# Substitutions in a minibinder against a phage metallopeptidase domain

The target was a phage metallopeptidase domain-containing protein from Bacillaceae.

Target sequence: MICFCEELDDEIYGLGGKVVILEGRDTILQAYGLKSGRYLELAGIDTRLLTMFYKSMMPGIDWFIVVYDYNQFCADQEVKEAIIWHELGHIENPVEKDQLSVECEIRCDELAIMRGYKEGMRRVLDMTQKMARALNNKLLDDMTSERLMRITG

Starting binder sequence: NSYPFFHSYSAGGGGGDADEEVLAEQLHATLLYANQKLSKANDAEKRDIIRALFEKLKDNPRLMRLMKEFFKRENPEAYEILMRVEREANQ

Predicted complex (target, then binder):
């Protein structure tokens, strides 16, 4: 099930296109290869880290931000805004599937920082690194460490 | 198959030529949203939505096939409208 949650204000975000936030738990589970939300609870994964950004093929809408749990996504405004600005960074910094680029992620992080959400971005990266370590995901841990260094440097 | 686990993923495509898997993910998200809109649409709006999707995808046979498979499975009424739109376009 997909639910419309909000349309981003073009005046605030300066988009040149329409971006909408959708809540789609099954869409997120499928995108990340998870069978159910129970695995997220057992692993202690913060669902705000499970955000997808898709180019729309629907006329009148240019992009979708898909979140797992919209209420949780909105719970910390600094984190919410950091994630939104990071995802919007991918408009100018697209990611090729199977081609992970820490530099691409850093450029998207820098957009969030430039818009005033450095603390929110740091919180996101701290949560990501904690998760990576709990899951023994060295690639994610190393990438996240580099992203954190760029914020603090 | 793309489980880059626990980081944001963007399917915006690189350099103008998007990976086929990226396009399929973009299409799937688009179709889920469109199907929700179709469930609330009147007959004229349904045709307008389906025609707009057809025009967007008509030059990509793989994405057109994926859309047909989606609607045949998830919204048979939308599938019948799509097939009618395609027949009219092929005259």
């Amino acid at each position: 099930m997909i639910c419309f949650c909000e349309e981003l204000d073009d005046e605030i975000y300066g988009l040149g296109g329409k971006v909408v936030i959708l809540e789609g738990r099954d869409t997120i589970l499928q995108a990340y290869g998870l069978k159910s939300g129970r695995y997220l609870e057992l692993a202690g994964i913060d669902t705000r880290l499970l955000t997808m950004f898709y180019k729309s093929m629907m006329p009148g809408i240019d992009w979708f931000i898909v979140v797992y749990d919209y209420n949780q996504f909105c719970a910390d405004q600094e984190v919410k805004e950091a994630i939104i600005w990071h995802e919007l960074g991918h408009i100018e910094n697209p990611v090729e599937k199977d081609q992970l680029s820490v530099e691409c992620e850093i450029r998207c992080d820098e957009l969030a920082i430039m818009r005033g959400y450095k603390e929110g971005m740091r919180r996101v990266l701290d949560m990501t690194q904690k998760m990576a370590r709990a899951l023994n995901n060295k690639l994610l841990d190393d990438m996240t460490s580099e992203r954190l260094m760029r914020i603090t440097g | 198959n793309s489980y880059p686990f626990f980081h944001s993923y963007s399917a915006g495509g690189g350099g103008g030529d998007a990976d086929e898997e990226v396009l399929a993910e973009q299409l799937h998200a688009t179709l889920l949203y469109a199907n929700q809109k179709l469930s609330k649409a009147n007959d004229a709006e349904k045709r307008d939505i389906i025609r707009a999707l057809f025009e967007k995808l008509k030059d990509n046979p793989r994405l057109m096939r994926l859309m047909k498979e989606f609607f045949k499975r998830e919204n048979p009424e939308a599938y019948e409208i799509l097939m009618r739109v395609e027949r009219e376009a092929n005259q």

All structures and binding outcomes described here were computed by structure prediction, not measured.

## Helix 1 and its neighbouring contacts

The first variant, E21->K + L27->F, had higher predicted affinity than the starting design and became the running best. Both positions lay in the binder's helix 1. K21 gave up the salt bridge from E21 to target K97, while F27 took over the leucine's contact with target M57. The pose shifted: in binder helix 2, L53 reached target P59, L57 reached target M57, and I49 left target M58. An aromatic ring may suit the flexible, sulfur-containing methionine, but neither substitution was tested alone.

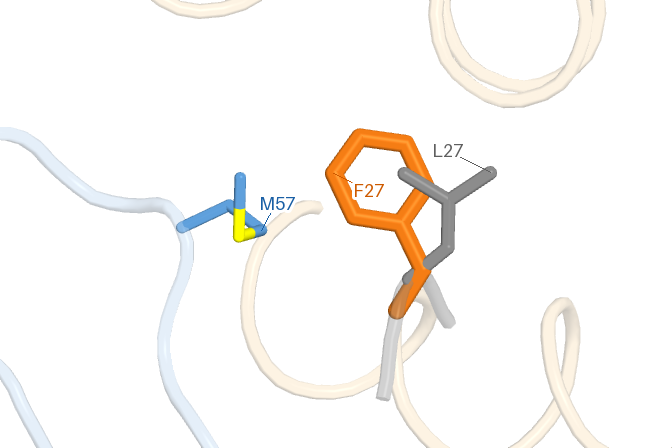
L27->F beside target M57, with the old side chain in gray, the new one in orange and the target in blue. Here and below, any dashes link polar atoms that lie close in one sampled model; only those that persist from model to model count as bonds in the text.

S10->A + A34->V came out far behind the running best in the prediction. S10, in the binder's N-terminal loop, had no stable partner, and A34 in helix 1 only grazed target M58. The variant could not be placed on the target with confidence. Branched valine is less favourable in a helix than alanine and might have disturbed helix 1.

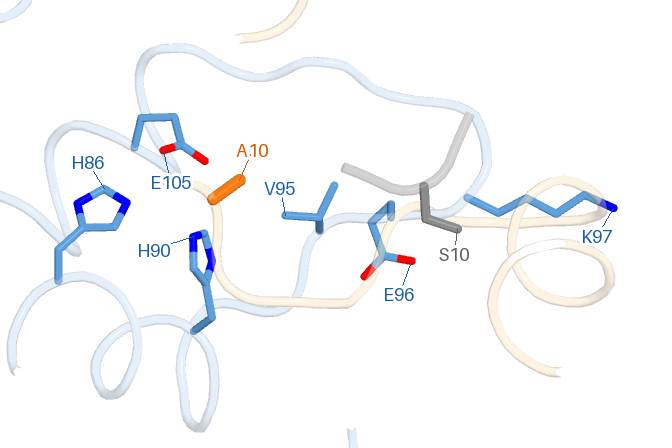
S10->A overlaid on the earlier pose, near target H86, H90, K97 and E105.

Predicted affinity was much lower with E25->Q + L63->I. Q25 in helix 1 kept the glutamate's contact with target A31 and its hydrogen bond to target Y54, and also packed against that tyrosine. I63 in helix 3 still met target M57. These contacts did not explain the drop, although the lost charge or the altered branching could have mattered.

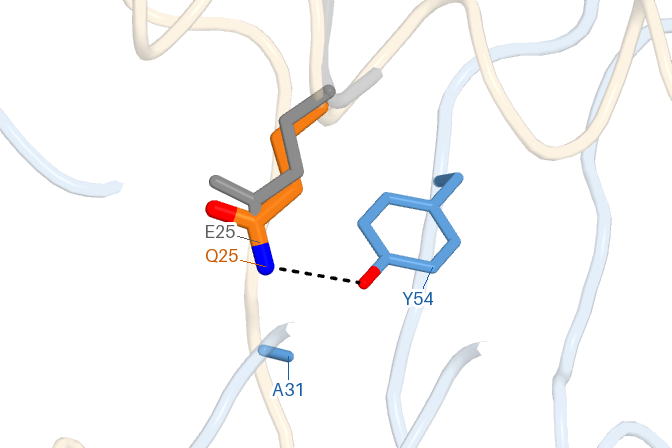
E25->Q with target A31 and Y54.

L32->F + Y33->N was predicted to weaken binding greatly. In helix 1, L32 had rested against target I2, and Y33 had lain across a hydrophobic patch formed by target F4, L22, M58, I61 and F64. No reliable pose emerged for the variant. A short, polar asparagine would cover this patch poorly, though the bulkier F32 may also have interfered.

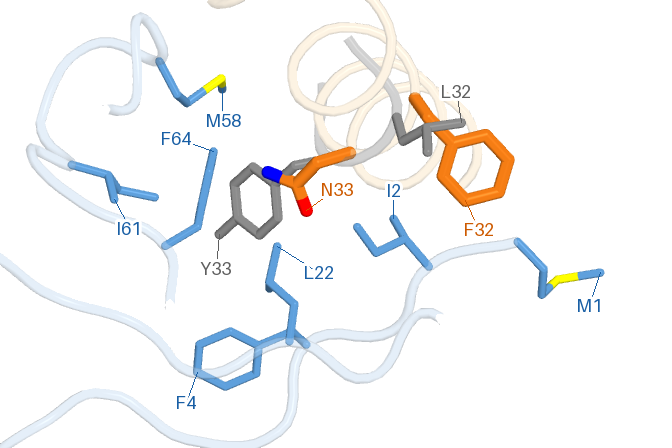
L32->F + Y33->N overlaid on the earlier pose, with target I2, F4, L22, M58, I61 and F64.

## The N-terminal loop and helix 2

The variant H7->R + L57->R fell far behind in the prediction. The loop residue H7 had only brushed the target, whereas R7 formed a backbone hydrogen bond to target Y32. R57 in helix 2 still lay against target M57, but the pose moved and binder L53 lost target P59. Placing a charge where leucine had offered a nonpolar surface was one plausible cost.

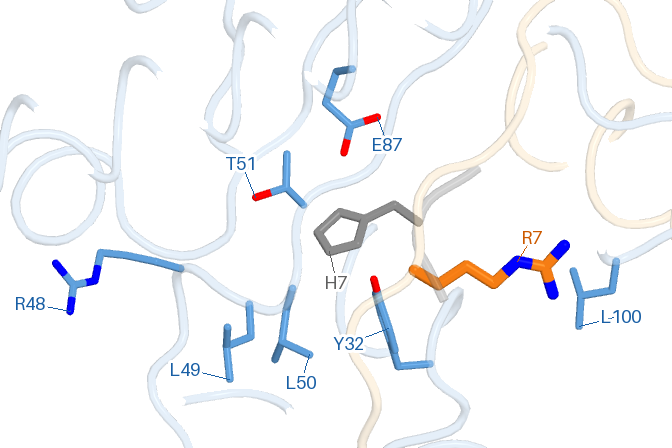
H7->R among target residues including Y32, L50, T51 and E87.

S10->A + K56->T was expected to hurt binding. A10 made only a glancing contact with target F53. In helix 2, K56 had spanned target M57 and P59, but the shorter threonine reached only M57. Helix 1 was repositioned: binder E25 and Q26 found new contacts, while F27 left target M57, A29 left target Y54, and T30 lost its hydrogen bond to the target M57 backbone. The long aliphatic stem of lysine may have helped hold the earlier arrangement.

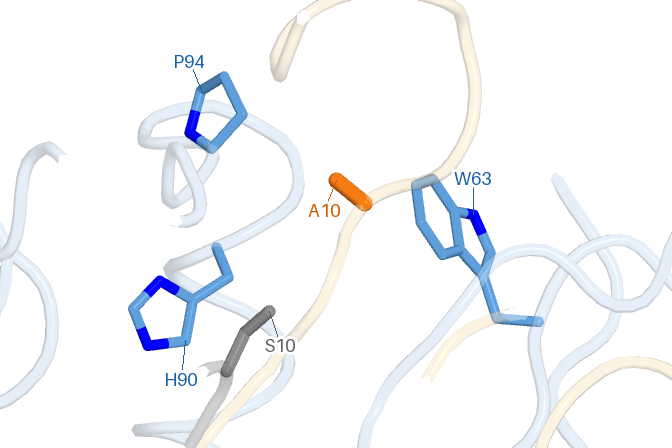
S10->A near target W63, H90 and P94, with the old binder overlaid on the new pose.

With P4->I + A11->G, predicted affinity was essentially unchanged, and the running best was retained. I4 lost the proline's faint contact with target Y32, while G11 gained a hydrogen bond between its backbone and that of target V95. The pose shifted and binder K37 left target M58. These loop changes either mattered little or offset each other.

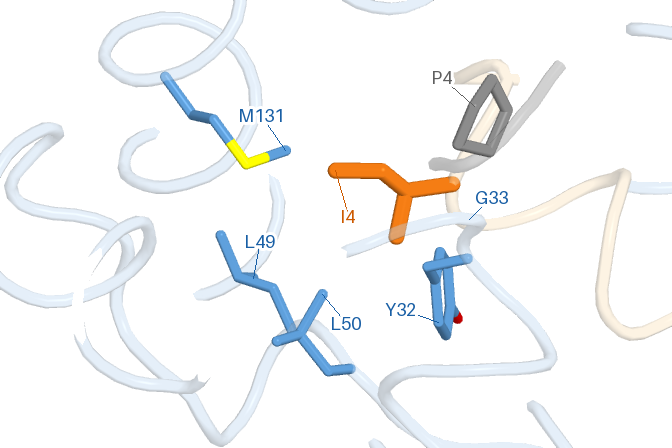
P4->I near target Y32, L49, L50 and M131.

S10->A + A52->L lowered predicted affinity. Position 10 had no lasting contact in either form, and L52 in helix 2 packed against target P59 as the alanine had, so the contacts offered no explanation. Because S10->A was never tested alone, its effect could not be separated from those of its partners.

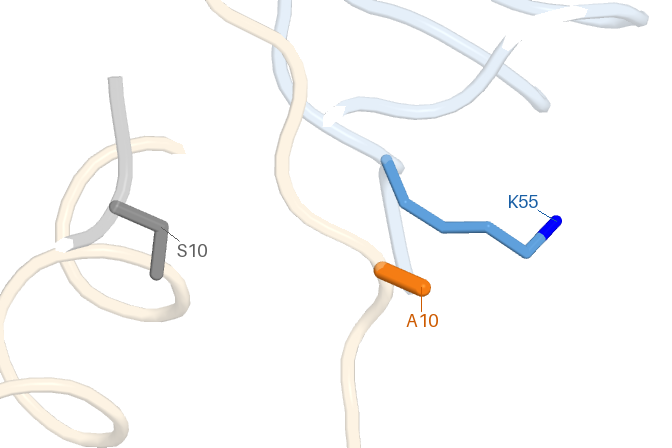
S10->A near target K55, with the old binder overlaid on the new pose.

A large loss of affinity was predicted for F5->Y + K56->E. F5 had merely skimmed target L140, whereas Y5 packed against target Y32, M131 and L140. Binder N1 and F6 also gained contacts in the shifted pose. However, E56 kept only target P59, losing target M57, and binder K37 left target M58. The added loop contacts may not have compensated for the reversed charge and thinner packing around these methionines.

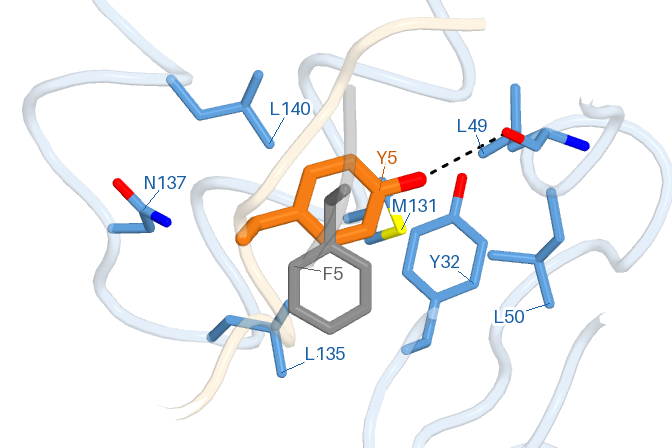
F5->Y with target Y32, M131, L135 and L140.

## Helix 1 along the target strands

A11->M + Y33->D was expected to hurt binding severely. A11 had no steady partner, but the second substitution removed the ring that covered target F4, L22, M58, I61 and F64, and the model found no convincing pose. Burying a carboxylate among nonpolar side chains is costly. Together with the asparagine variant, this suggested a need for a large aromatic residue at position 33, although both variants carried another change.

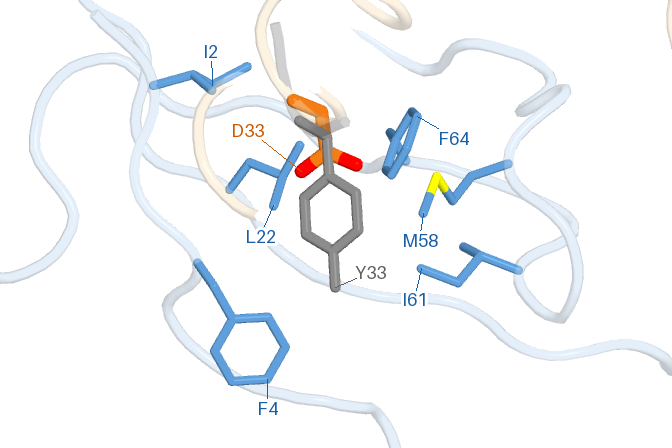
Y33->D overlaid on the earlier pose, with target F4, L22, M58, I61 and F64.

For A11->W + L32->I, predicted affinity was far lower. A bulky tryptophan entered a loop position with no stable contact, and isoleucine replaced the leucine that met target I2. The resulting placement was too uncertain to interpret. Leucine's particular shape may matter at position 32, but the change at position 11 could equally have been responsible.

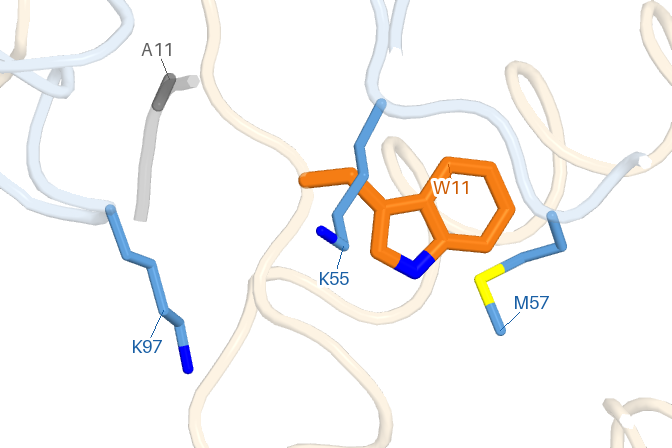
A11->W overlaid on the earlier pose, near target K55, M57 and K97.

Q26->E + A52->M came out ahead in the prediction and became the running best, carrying K21 and F27 forward. Q26 in helix 1 had packed against target Y54. E26 kept that contact, added packing against target K55 and hydrogen-bonded to its backbone. A negative charge should suit the surroundings of a lysine, although no salt bridge was seen. M52 remained on target P59, where its unbranched chain may have fitted more readily than leucine. The gain could be assigned only to the pair.

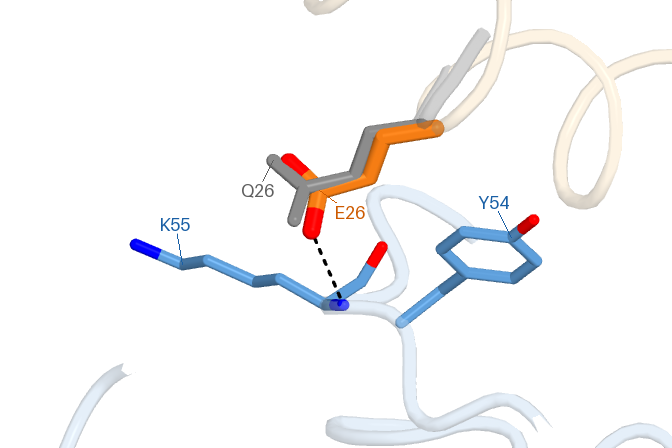
Q26->E with target Y54 and K55.

H7->R + E25->G was predicted to bind much more weakly than this running best. R7 lost the histidine's slight contact with target A31, and position 25 only grazed target Y54 before and after. As the pose shifted, binder Q36 and I49 gained contacts, but E26 lost its hydrogen bond to the target K55 backbone, A29 left target Y54, and L57 left target M57. Glycine may have loosened helix 1 and so disturbed its neighbours.

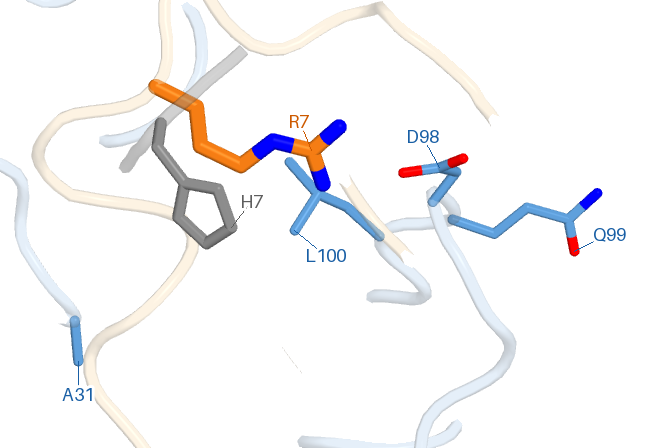
H7->R near target A31, D98, Q99 and L100.

## The N-terminus and the helical face

Predicted affinity dropped steeply with F5->L + A34->R. In the running best, F5 packed against target L100, and A34 lay just within reach of target M58. The variant had no dependable pose. As with valine earlier, a larger residue at position 34 may have crowded the neighbourhood of binder Y33, though loss of the F5 ring was another candidate.

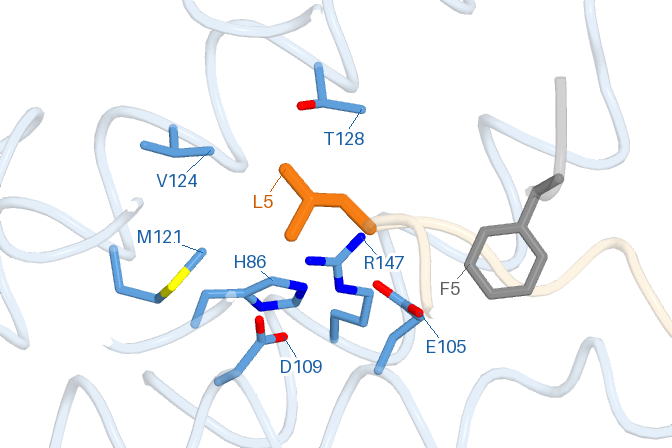
F5->L overlaid on the earlier pose, near target H86, E105, V124, T128 and R147.

F5->P + K56->Q came out behind in the prediction. P5 met target M131 and L135 instead of L100, and binder P4 gained target Y32. Q56 retained only a trace of the lysine's packing against target M57. Threonine, glutamate and glutamine had each reduced contact with the target's M57–P59 loop, which was consistent with a preference for lysine's length or charge, without isolating it.

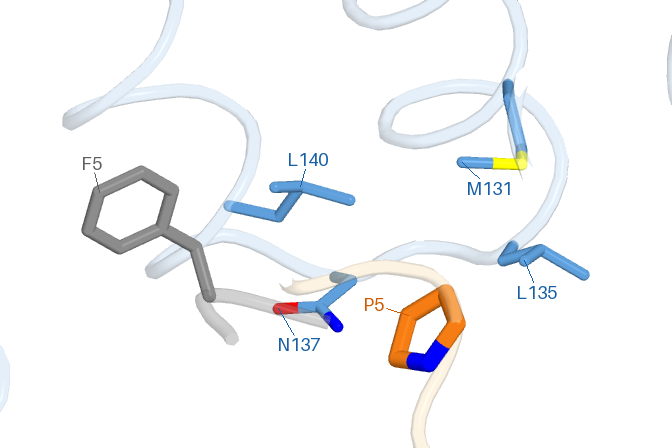
F5->P with target M131, L135, N137 and L140, with the old binder overlaid on the new pose.

The prediction placed S2->Q + E25->G far behind the running best. S2 had packed against target H90 and made a backbone hydrogen bond to target E87, and Q2 kept neither. G25 still only grazed target Y54. In the altered pose binder L23 reached target M57, but E26 again lost its hydrogen bond, and L53 and L57 left target P59 and M57, respectively.

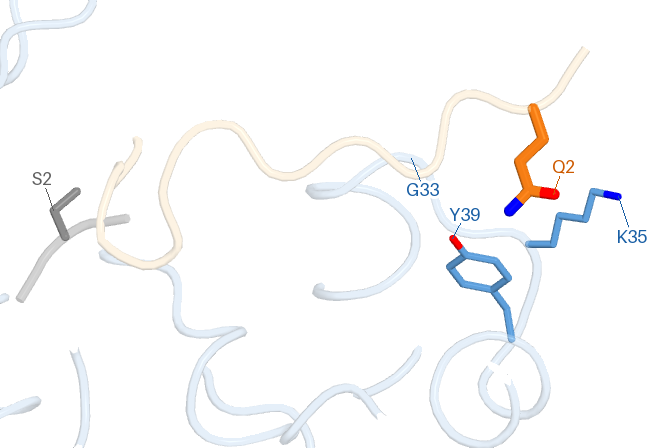
S2->Q near target G33, K35 and Y39, with the old binder overlaid on the new pose.

S2->Q + L23->Q left predicted affinity about level and was not carried forward. Q2 again lost target E87 and H90, while position 23 in helix 1 had no steady partner in either form. The pose shifted, and the salt bridge from binder D19 to target K97 disappeared. Since S2->Q was tolerated here, E25->G was the likelier cause of the preceding drop.

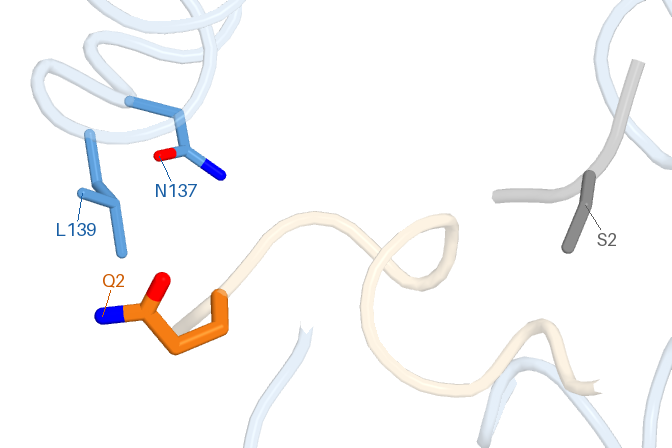
S2->Q near target N137 and L139, with the old binder overlaid on the new pose.

G13->T + L63->F was predicted to weaken binding substantially. Loop position 13 remained without a stable contact, and F63 met target M57 as the leucine had. The bridge from binder D19 to target K97 was lost, but that had just occurred without a net penalty, so the contacts did not account for the result. Both isoleucine and phenylalanine at position 63 had accompanied large drops, hinting that leucine's shape suited the packing of helix 3.

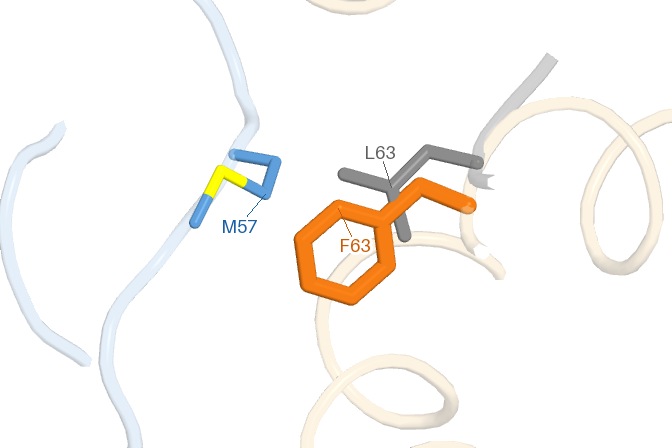
L63->F beside target M57.

## What the target wants from a binder

The best design overall combined E21->K + Q26->E + L27->F + A52->M. It had higher predicted affinity than the starting design, and its interface was modelled with confidence.

Final binder sequence: NSYPFFHSYSAGGGGGDADEKVLAEEFHATLLYANQKLSKANDAEKRDIIRMLFEKLKDNPRLMRLMKEFFKRENPEAYEILMRVEREANQ

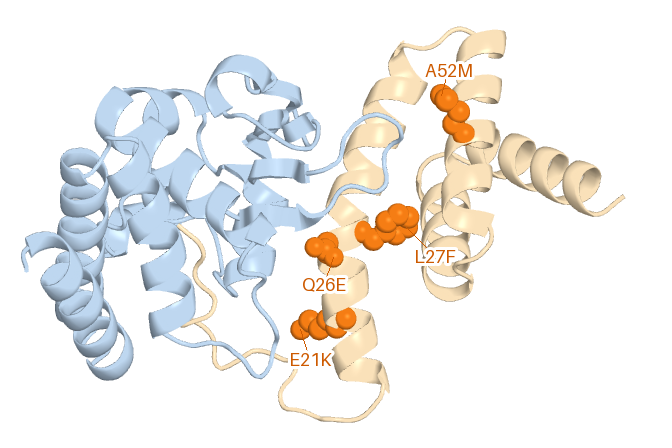
The final complex, with the target in pale blue, the binder in pale orange and the side chains that differ from the start as orange spheres.

The predictions favoured nonpolar coverage of the target's M57–P59 loop and the adjoining hydrophobic patch. The large aromatic ring of binder Y33 covered target F4, L22, M58, I61 and F64, flanked by binder L32 on target I2 and the small A29 on target Y54 and F64. Target M57 was enclosed by binder F27, L57, L63 and the stem of K56, while binder M52 and L53 met target P59. Hydrogen bonds to the target backbone, from binder E26 to K55 and from binder T30 to M57, complemented this packing. In the N-terminal loop, the aromatic Y3, F5 and F6 met target side chains including L100, M131 and L140, although that loop's contacts varied between poses.

Because every variant carried two substitutions, the preferences at single positions remained inferences. The predictions favoured keeping glutamate at binder position 25, alanine at 34, lysine at 56 and leucine at 32, 57 and 63. They argued against small polar or charged residues at 33, glycine at 25, larger side chains at 34 and a charge at 57. They also gave little reason to pursue salt bridges to target K97, or extra loop contacts at the expense of packing around target M57, M58 and P59.